# Editing a nanobody against the flagellar chaperone FliS

The starting design is a nanobody that rests mainly through its CDR3 loop on a helical face of FliS, a bacterial flagellar secretion chaperone. All structures and binding outcomes here are computed predictions, not laboratory measurements.

FliS sequence: MQNPQEVYMKKWLETASPVEIVIALYEKMESLLKDIVEMYEKEGENRDTKKEVELANRVSEILYYLKGTLDMKRGGEVAKNLNQFYGICISQLSKAMAEKNLELYKDLLKAIGEMKDAWQEVRKKTG

Starting nanobody: QVQLQESGGGLVAAGGSLRLSCAASGNIFSTLTMGWYRQAPGKERELVASINTYGSTIYADSVKGRFTISRDNAKNTVYLAMASLKPEDTAVYYCAAADFKSLLDPPLFRLLVDYWGQGTQVTVSS

Computed backbone of the complex, before any changes:
């Protein structure tokens, strides 16, 4: 039987913690939103709107996933606040798409980045 | 920046075997979690198997015991060995990659995929 320390370290290296998964999803949303912002800044009205919709829909899927994984029974005020945050993000994304509004996309990108920073602080305290 | 190229598809009789390969361009293959998806006519794309950077694997229930995913970091290639093939395995098979090192449950892997291949057809005749 492997010594317990080696088994523990191997398992740790092979599995992501829940916080690491959340941070990866936020990084993906940031990457997608940055691509949309860049598309507006460089291409404007000539941009590939089909691609914009694809990128935005991926952000929406991630937001709905994160919202759906919240433990509303046990999470207290943190889960309630995150649930509200994701709802606001979903609403703002929909509005940005409908209005073709670069500034709304930028605001969303900033908000996602700030919440990512908060999750990174959580990782530091639990790591 | 990463391009994925599948090969090895084709026509095979039921009960037969086939081995798919997916070559990745670039120099970051060793940092990617790799997977195979398939899409049958009229159905949504589904995860068949994935393998993380440490070699840990996940399989769809429908292929467990019949399919094996493996990777060769020296050749920048992921493989899907398919045995005991059934007509319901007929689909276009897609290589997928996520720049995330840890093992991912199928819904999470789909959300984090960065790169897709063009697909290779596998047809299993009865």
């Amino acid at each position: 039987m492997q010594n317990p320390q080696e088994v523990y370290m191997k398992k740790w290296l092979e599995t992501a913690s829940p916080v690491e998964i959340v941070i990866a999803l936020y990084e993906k949303m940031e990457s997608l939103l940055k691509d949309i912002v860049e598309m507006y800044e460089k291409e404007g009205e000539n941009r590939d709107t089909k691609k914009e919709v694809e990128l935005a829909n991926r952000v929406s899927e991630i937001l709905y996933y994160l919202k759906g994984t919240l433990d509303m029974k046990r999470g207290g005020e943190v889960a309630k606040n995150l649930n509200q945050f994701y709802g606001i993000c979903i609403s703002q994304l929909s509005k940005a798409m409908a209005e073709k509004n670069l500034e709304l996309y930028k605001d969303l990108l900033k908000a996602i980045g700030e919440m990512k920073d908060a999750w990174q602080e959580v990782r530091k305290k639990t790591g | 920046q990463v391009q994925l190229q599948e090969s090895g598809g084709g026509l095979v009789a039921a009960g037969g075997s086939l081995r798919l390969s997916c070559a990745a361009s670039g120099n970051i293959f060793s940092t990617l979690t790799m997977g195979w998806y398939r899409q049958a006519p009229g159905k949504e794309r589904e995860l068949v198997a994935s393998i993380n950077t440490y070699g840990s694997t996940i399989y769809a229930d429908s292929v467990k015991g019949r399919f094996t995913i493996s990777r060769d970091n020296a050749k920048n290639t992921v493989y899907l060995a398919m045995a005991s093939l059934k007509p319901e395995d007929t689909a276009v098979y897609y290589c997928a990659a996520a720049d995330f090192k840890s093992l991912l449950d199928p819904p999470l892997f789909r959300l984090l995929v960065d790169y897709w291949g063009q697909g290779t057809q596998v047809t299993v005749s009865s």

Numbering runs sequentially along each chain, without an antibody scheme. In CDR3, L108 packs against FliS I21 and Y65, L111 against L25, E61, I62 and Y65, and L112 against A24 and L25. F100 lies on FliS A16 and A24, and S102 on A16. The backbones of L111 and V113 hydrogen-bond to FliS R58, and D114 forms a salt bridge with FliS K28. From CDR2, Y54 reaches FliS L13 and E14.

Each step edits the nanobody's parent sequence, meaning the best design so far, and is compared with it. Edits lie in CDR3 unless noted.

## Step 1: L103K and L108V

What follows when two leucines become lysine and valine?

Result: Computed binding goes up, and both edits enter the parent sequence. L103 only grazed FliS E14, whereas K103 forms a backbone-to-backbone hydrogen bond with it. The smaller V108 still packs on FliS I21 and Y65. Either edit could explain the gain.

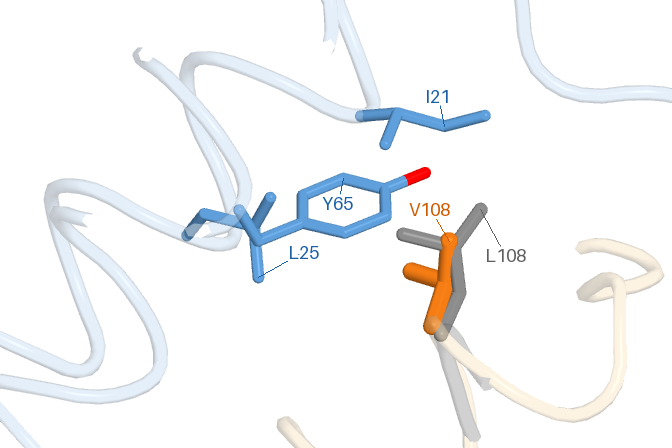
L108V beside FliS I21, L25 and Y65, with the old side chain gray, the new one orange and target residues blue. Dashes in these pictures mark polar contacts in a single prediction; the discussion ignores those that don't recur across predictions.

## Step 2: S102Y and V113L

How do two larger side chains fare?

Result: The pair is predicted to be tolerated, with essentially no change, and the parent stays. Y102 loses serine's contact with FliS A16, while L113 keeps the backbone bond to R58. Packing of V108 on FliS I21 and of L112 on K28 also disappears, apparently at little net cost.

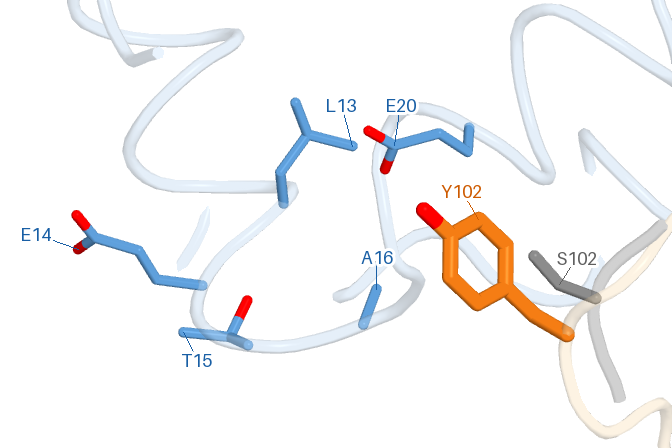
S102Y near FliS E14, A16 and E20.

## Step 3: L112A and D114E

What if a leucine shrinks while an acid lengthens?

Result: This is predicted to destabilize the complex severely and is dropped. L112 covered FliS A24, L25 and K28, and D114 paired with K28; the variant has no reliable placement. Alanine may leave a hydrophobic gap, or glutamate may misplace the charge.

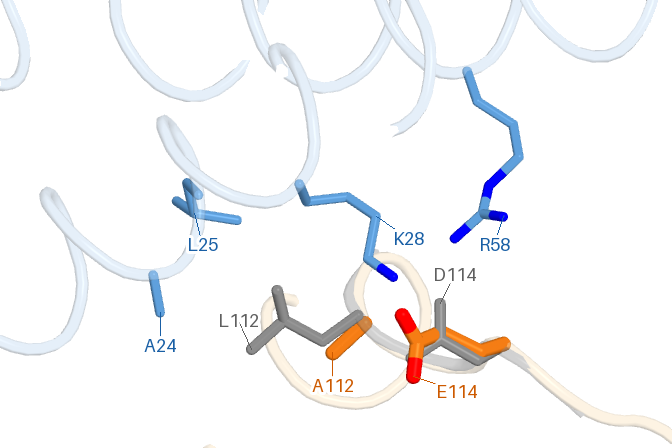
L112A and D114E, overlaid on the earlier pose, near FliS A24, L25, K28 and R58.

## Step 4: Y54F, L111F and L112H

What happens when CDR2 loses a hydroxyl and two CDR3 leucines become rings?

Result: Computed binding falls sharply, so the parent remains. Y54 touched FliS E14, and both leucines met L25, but now the binding position is uncertain. Rigid rings may fit this patch poorly, though no edit is tested alone.

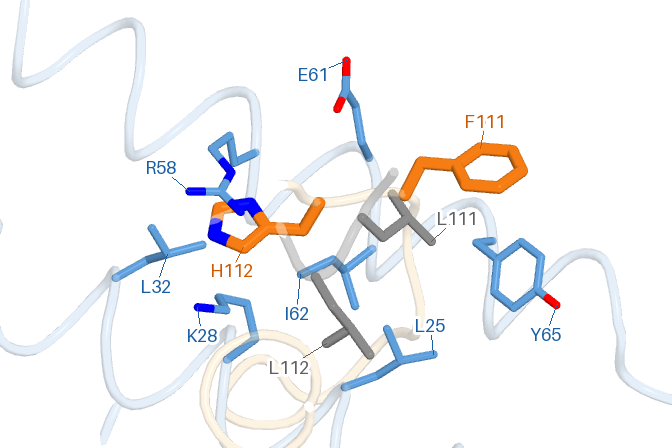
L111F and L112H, overlaid on the earlier pose, near FliS L25, K28, I62 and Y65.

## Step 5: N52S and S102G

What comes of trimming one residue each in CDR2 and CDR3?

Result: The edits are computed to be favorable and are carried forward. N52 brushed FliS E14 and S102 packed on A16, yet neither replacement holds a steady contact. The contacts do not explain the gain, although glycine might let the loop bend more comfortably.

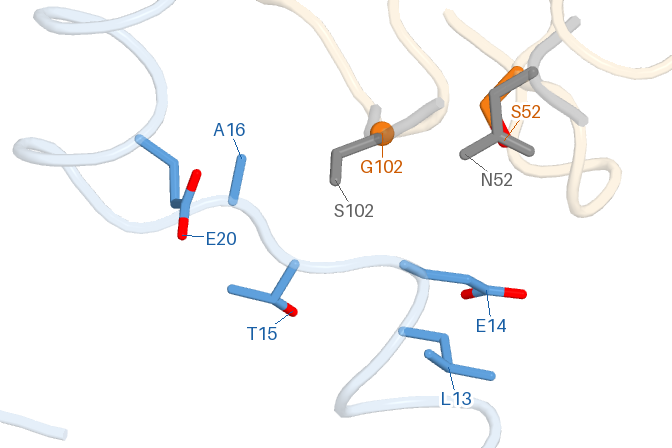
S102G and N52S near FliS L13, E14 and A16.

## Step 6: F100P and D114A

How does the nanobody respond to exchanging an aromatic ring and a charge?

Result: The combination is predicted to be very damaging and is discarded. In the parent, F100 packs on FliS A24, and D114 pairs with both K28 and R58. No dependable arrangement emerges afterward. Alanine cannot form salt bridges, and proline may also distort the loop.

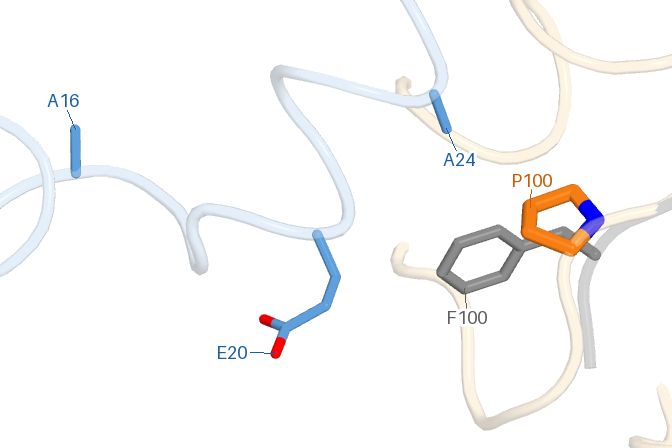
F100P near FliS A16, E20 and A24.

## Step 7: Y54G and V113L

What does glycine in CDR2 do alongside leucine at 113?

Result: These edits are predicted to improve binding and join the parent sequence. Y54 had already lost steady contact with FliS, and G54 has none. L113 retains the backbone bond to FliS R58, while L112 loses K28 and D114 loses R58. These contacts leave the improvement unexplained.

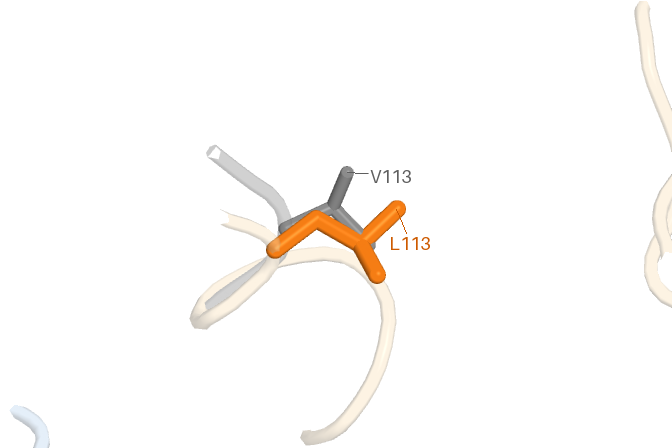
V113L, with no FliS residue close enough to be drawn.

## Step 8: L111V and L113F

What if one leucine becomes smaller and another aromatic?

Result: Computed binding drops steeply, and neither edit is kept. L111 nestled among FliS L25, E61, I62 and Y65, and the L113 backbone bonded to R58. The variant cannot be placed with confidence. Valine may reach too little of the patch, or phenylalanine may disturb the loop.

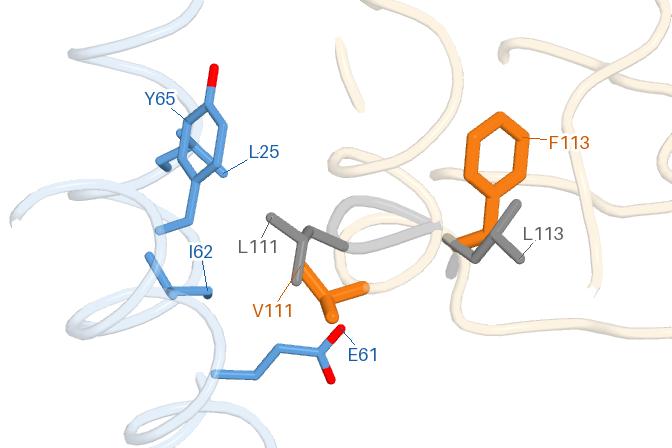
L111V and L113F with FliS L25, E61, I62 and Y65.

## Step 9: V108M and L113V

How does methionine at 108 fare when 113 returns to valine?

Result: The pair is computed to be highly unfavorable, leaving the parent in place. V108 packed on FliS I21 and Y65, and L113 bonded to R58, but the variant's orientation is unresolved. Earlier parents accommodated V113, so suspicion leans toward methionine, without proof.

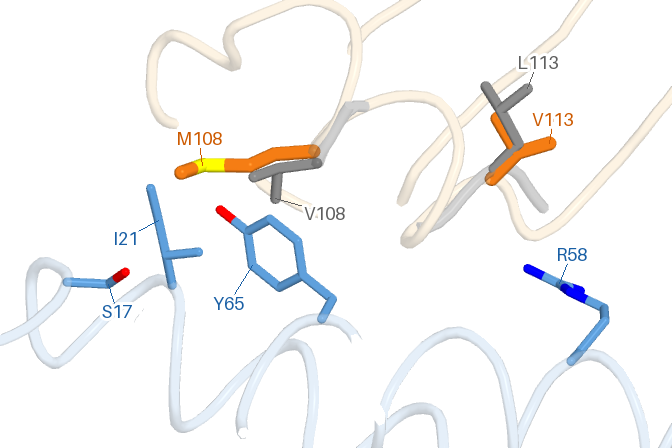
V108M and L113V near FliS I21, R58 and Y65.

## Step 10: L113F and D114S

What follows from placing phenylalanine next to serine?

Result: This is predicted to impair binding greatly and is not retained. The parent's backbone bond from L113 to FliS R58 and salt bridge from D114 to K28 give way to an uncertain complex. Serine's lack of charge is a plausible cause, though F113 may contribute.

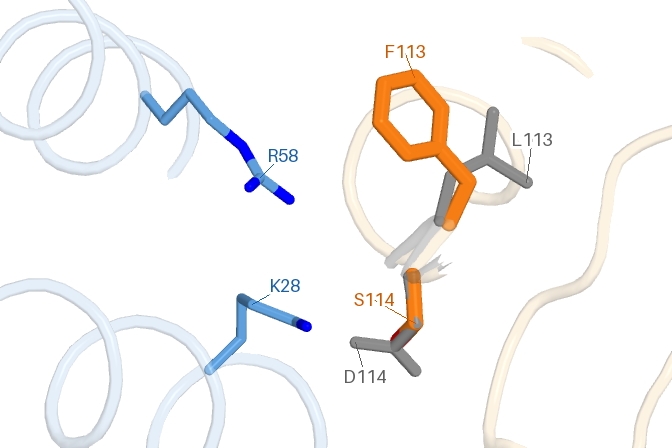
L113F and D114S, overlaid on the earlier pose, near FliS K28 and R58.

## Step 11: L111Y and D114Q

What is the effect of introducing tyrosine and glutamine?

Result: Computed binding goes far down, and the parent is unchanged. No trustworthy placement emerges. Tyrosine may crowd the space L111 filled between FliS L25 and Y65, while neutral glutamine cannot reproduce the D114 salt bridge to K28.

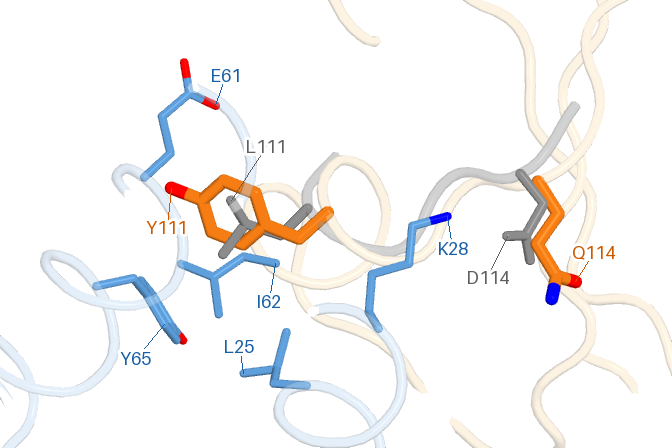
L111Y and D114Q near FliS L25, K28, I62 and Y65.

## Step 12: I58L, D99R and P107I

How does a conservative CDR2 swap combine with a charge reversal and a proline replacement?

Result: The trio is predicted to stabilize the complex and becomes part of the parent sequence. Nanobody positions 58 and 99 make no steady contact before or after. P107 merely skimmed FliS Y65, whereas I107 packs against it. Better coverage of that aromatic ring could explain the gain, but the other edits may act indirectly.

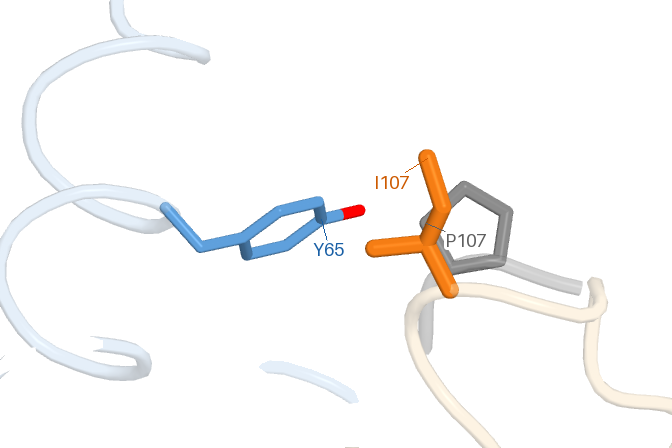
P107I beside FliS Y65.

## Step 13: L111W, L113Q and D114P

What happens with tryptophan, glutamine and proline close together?

Result: The set is predicted to be severely damaging and is left behind. In the parent, L111 packs around FliS L25 and I62, the L113 backbone bonds to K28 and R58, and D114 pairs with K28. The variant finds no convincing position. Extra bulk, lost charge or a constrained backbone could each be responsible.

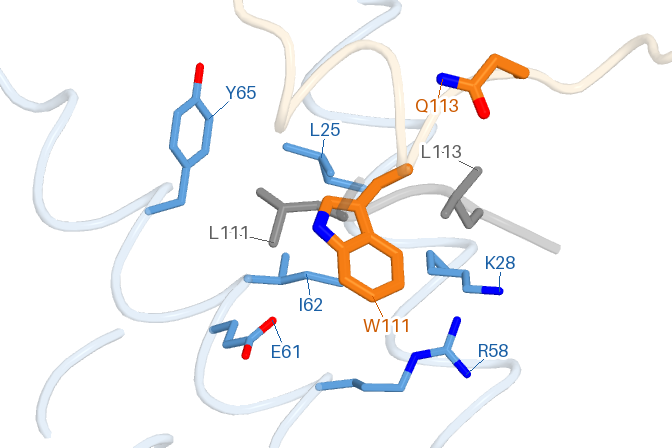
L111W and L113Q near FliS L25, K28, R58 and Y65.

## Step 14: F100G, D105N and L111M

What comes of removing a ring, neutralizing an acid and introducing methionine?

Result: These edits are predicted to destabilize the complex greatly, so the parent stands. G100 loses phenylalanine's packing on FliS E20, I21 and A24. D105 grazed FliS Y65, while N105 packs on W12, and M111 keeps leucine's partners. The missing ring is the likeliest cause, though it is not isolated.

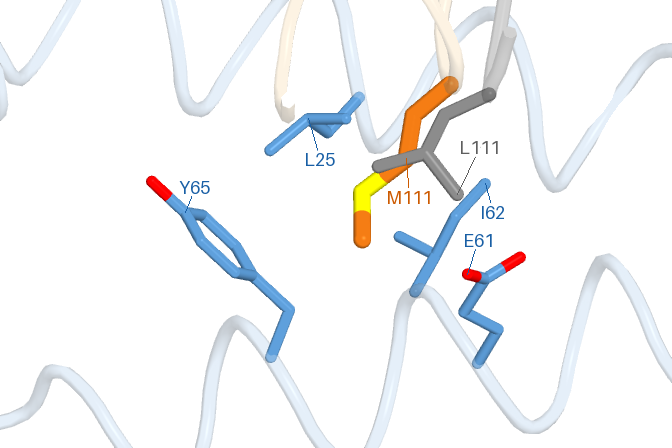
L111M among FliS L25, E61, I62 and Y65.

## Step 15: V108M and L113V

How does the pair from step 9 behave in the current parent?

Result: Computed binding again goes down sharply, and the edits are dropped. M108 still packs on FliS I21 and Y65, and V113 keeps the backbone bonds to K28 and R58. However, nanobody L104 loses contact with I21, perhaps because the longer methionine shifts the loop.

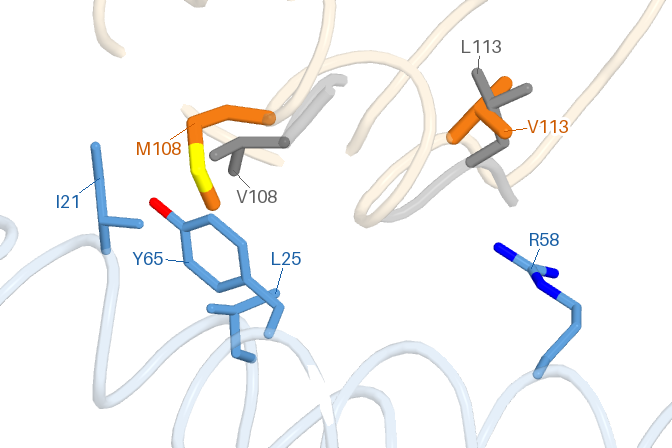
V108M and L113V near FliS I21, L25, R58 and Y65.

## Step 16: F100Q and L113W

What if position 100 gives up a ring and 113 gains one?

Result: The exchange is computed to be strongly unfavorable and is not adopted. Q100 keeps FliS A24 but loses E20 and I21. W113 packs on R58 and retains the backbone bond to it, but loses the bond to K28. L104 also leaves FliS I21, so poorer coverage of that hydrophobic residue may contribute.

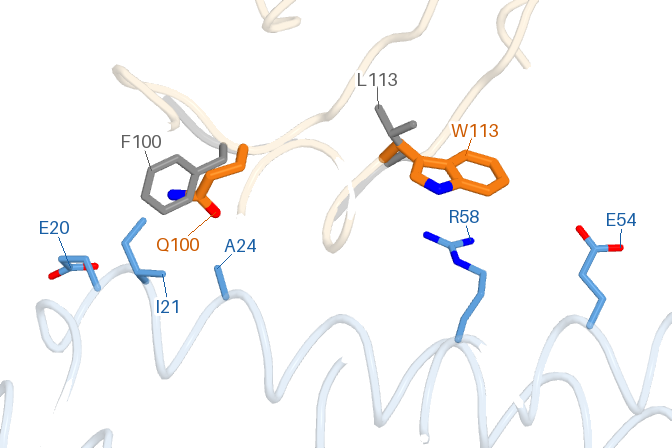
F100Q and L113W near FliS E20, I21, A24 and R58.

## The final design

The best design comes from step 12. It carries N52S, Y54G, I58L, D99R, S102G, L103K, P107I, L108V and V113L, and is predicted to bind far better than the start, with a confidently modelled interface.

Final nanobody: QVQLQESGGGLVAAGGSLRLSCAASGNIFSTLTMGWYRQAPGKERELVASISTGGSTLYADSVKGRFTISRDNAKNTVYLAMASLKPEDTAVYYCAAARFKGKLDPIVFRLLLDYWGQGTQVTVSS

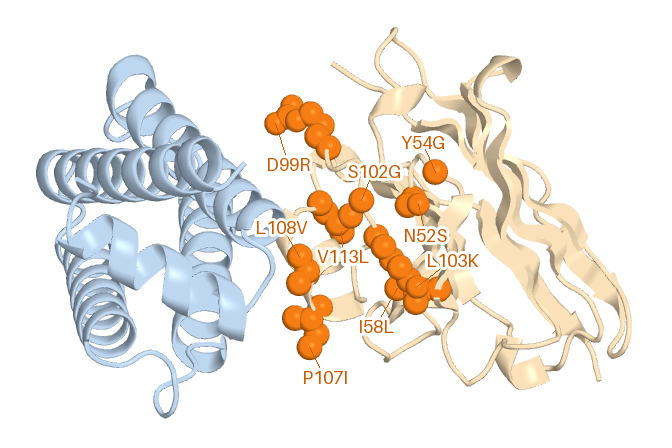
The final complex, with FliS pale blue, the nanobody pale orange and side chains that differ from the start as orange spheres.

## What FliS wants from a binder

The predictions favor hydrophobic CDR3 side chains over the FliS helices. Nanobody F100 covers E20, I21 and A24, and L104 adds packing on I21. Branched aliphatic residues suit the rest: I107 on Y65, V108 on I21 and Y65, L111 among L25, E61, I62 and Y65, and L112 on A24 and L25.

Polar contacts border this patch. Nanobody R110 pairs with FliS E61, D114 pairs with K28, and the L113 backbone bonds to K28 and R58. Small residues suffice at nanobody positions 52, 54 and 102.

The predictions argue against replacing F100, L111, L112 or D114, and against methionine at 108 or aromatic rings at 113. Every such variant has much weaker computed binding, although each carries other edits too, so the cost of any single substitution remains an inference.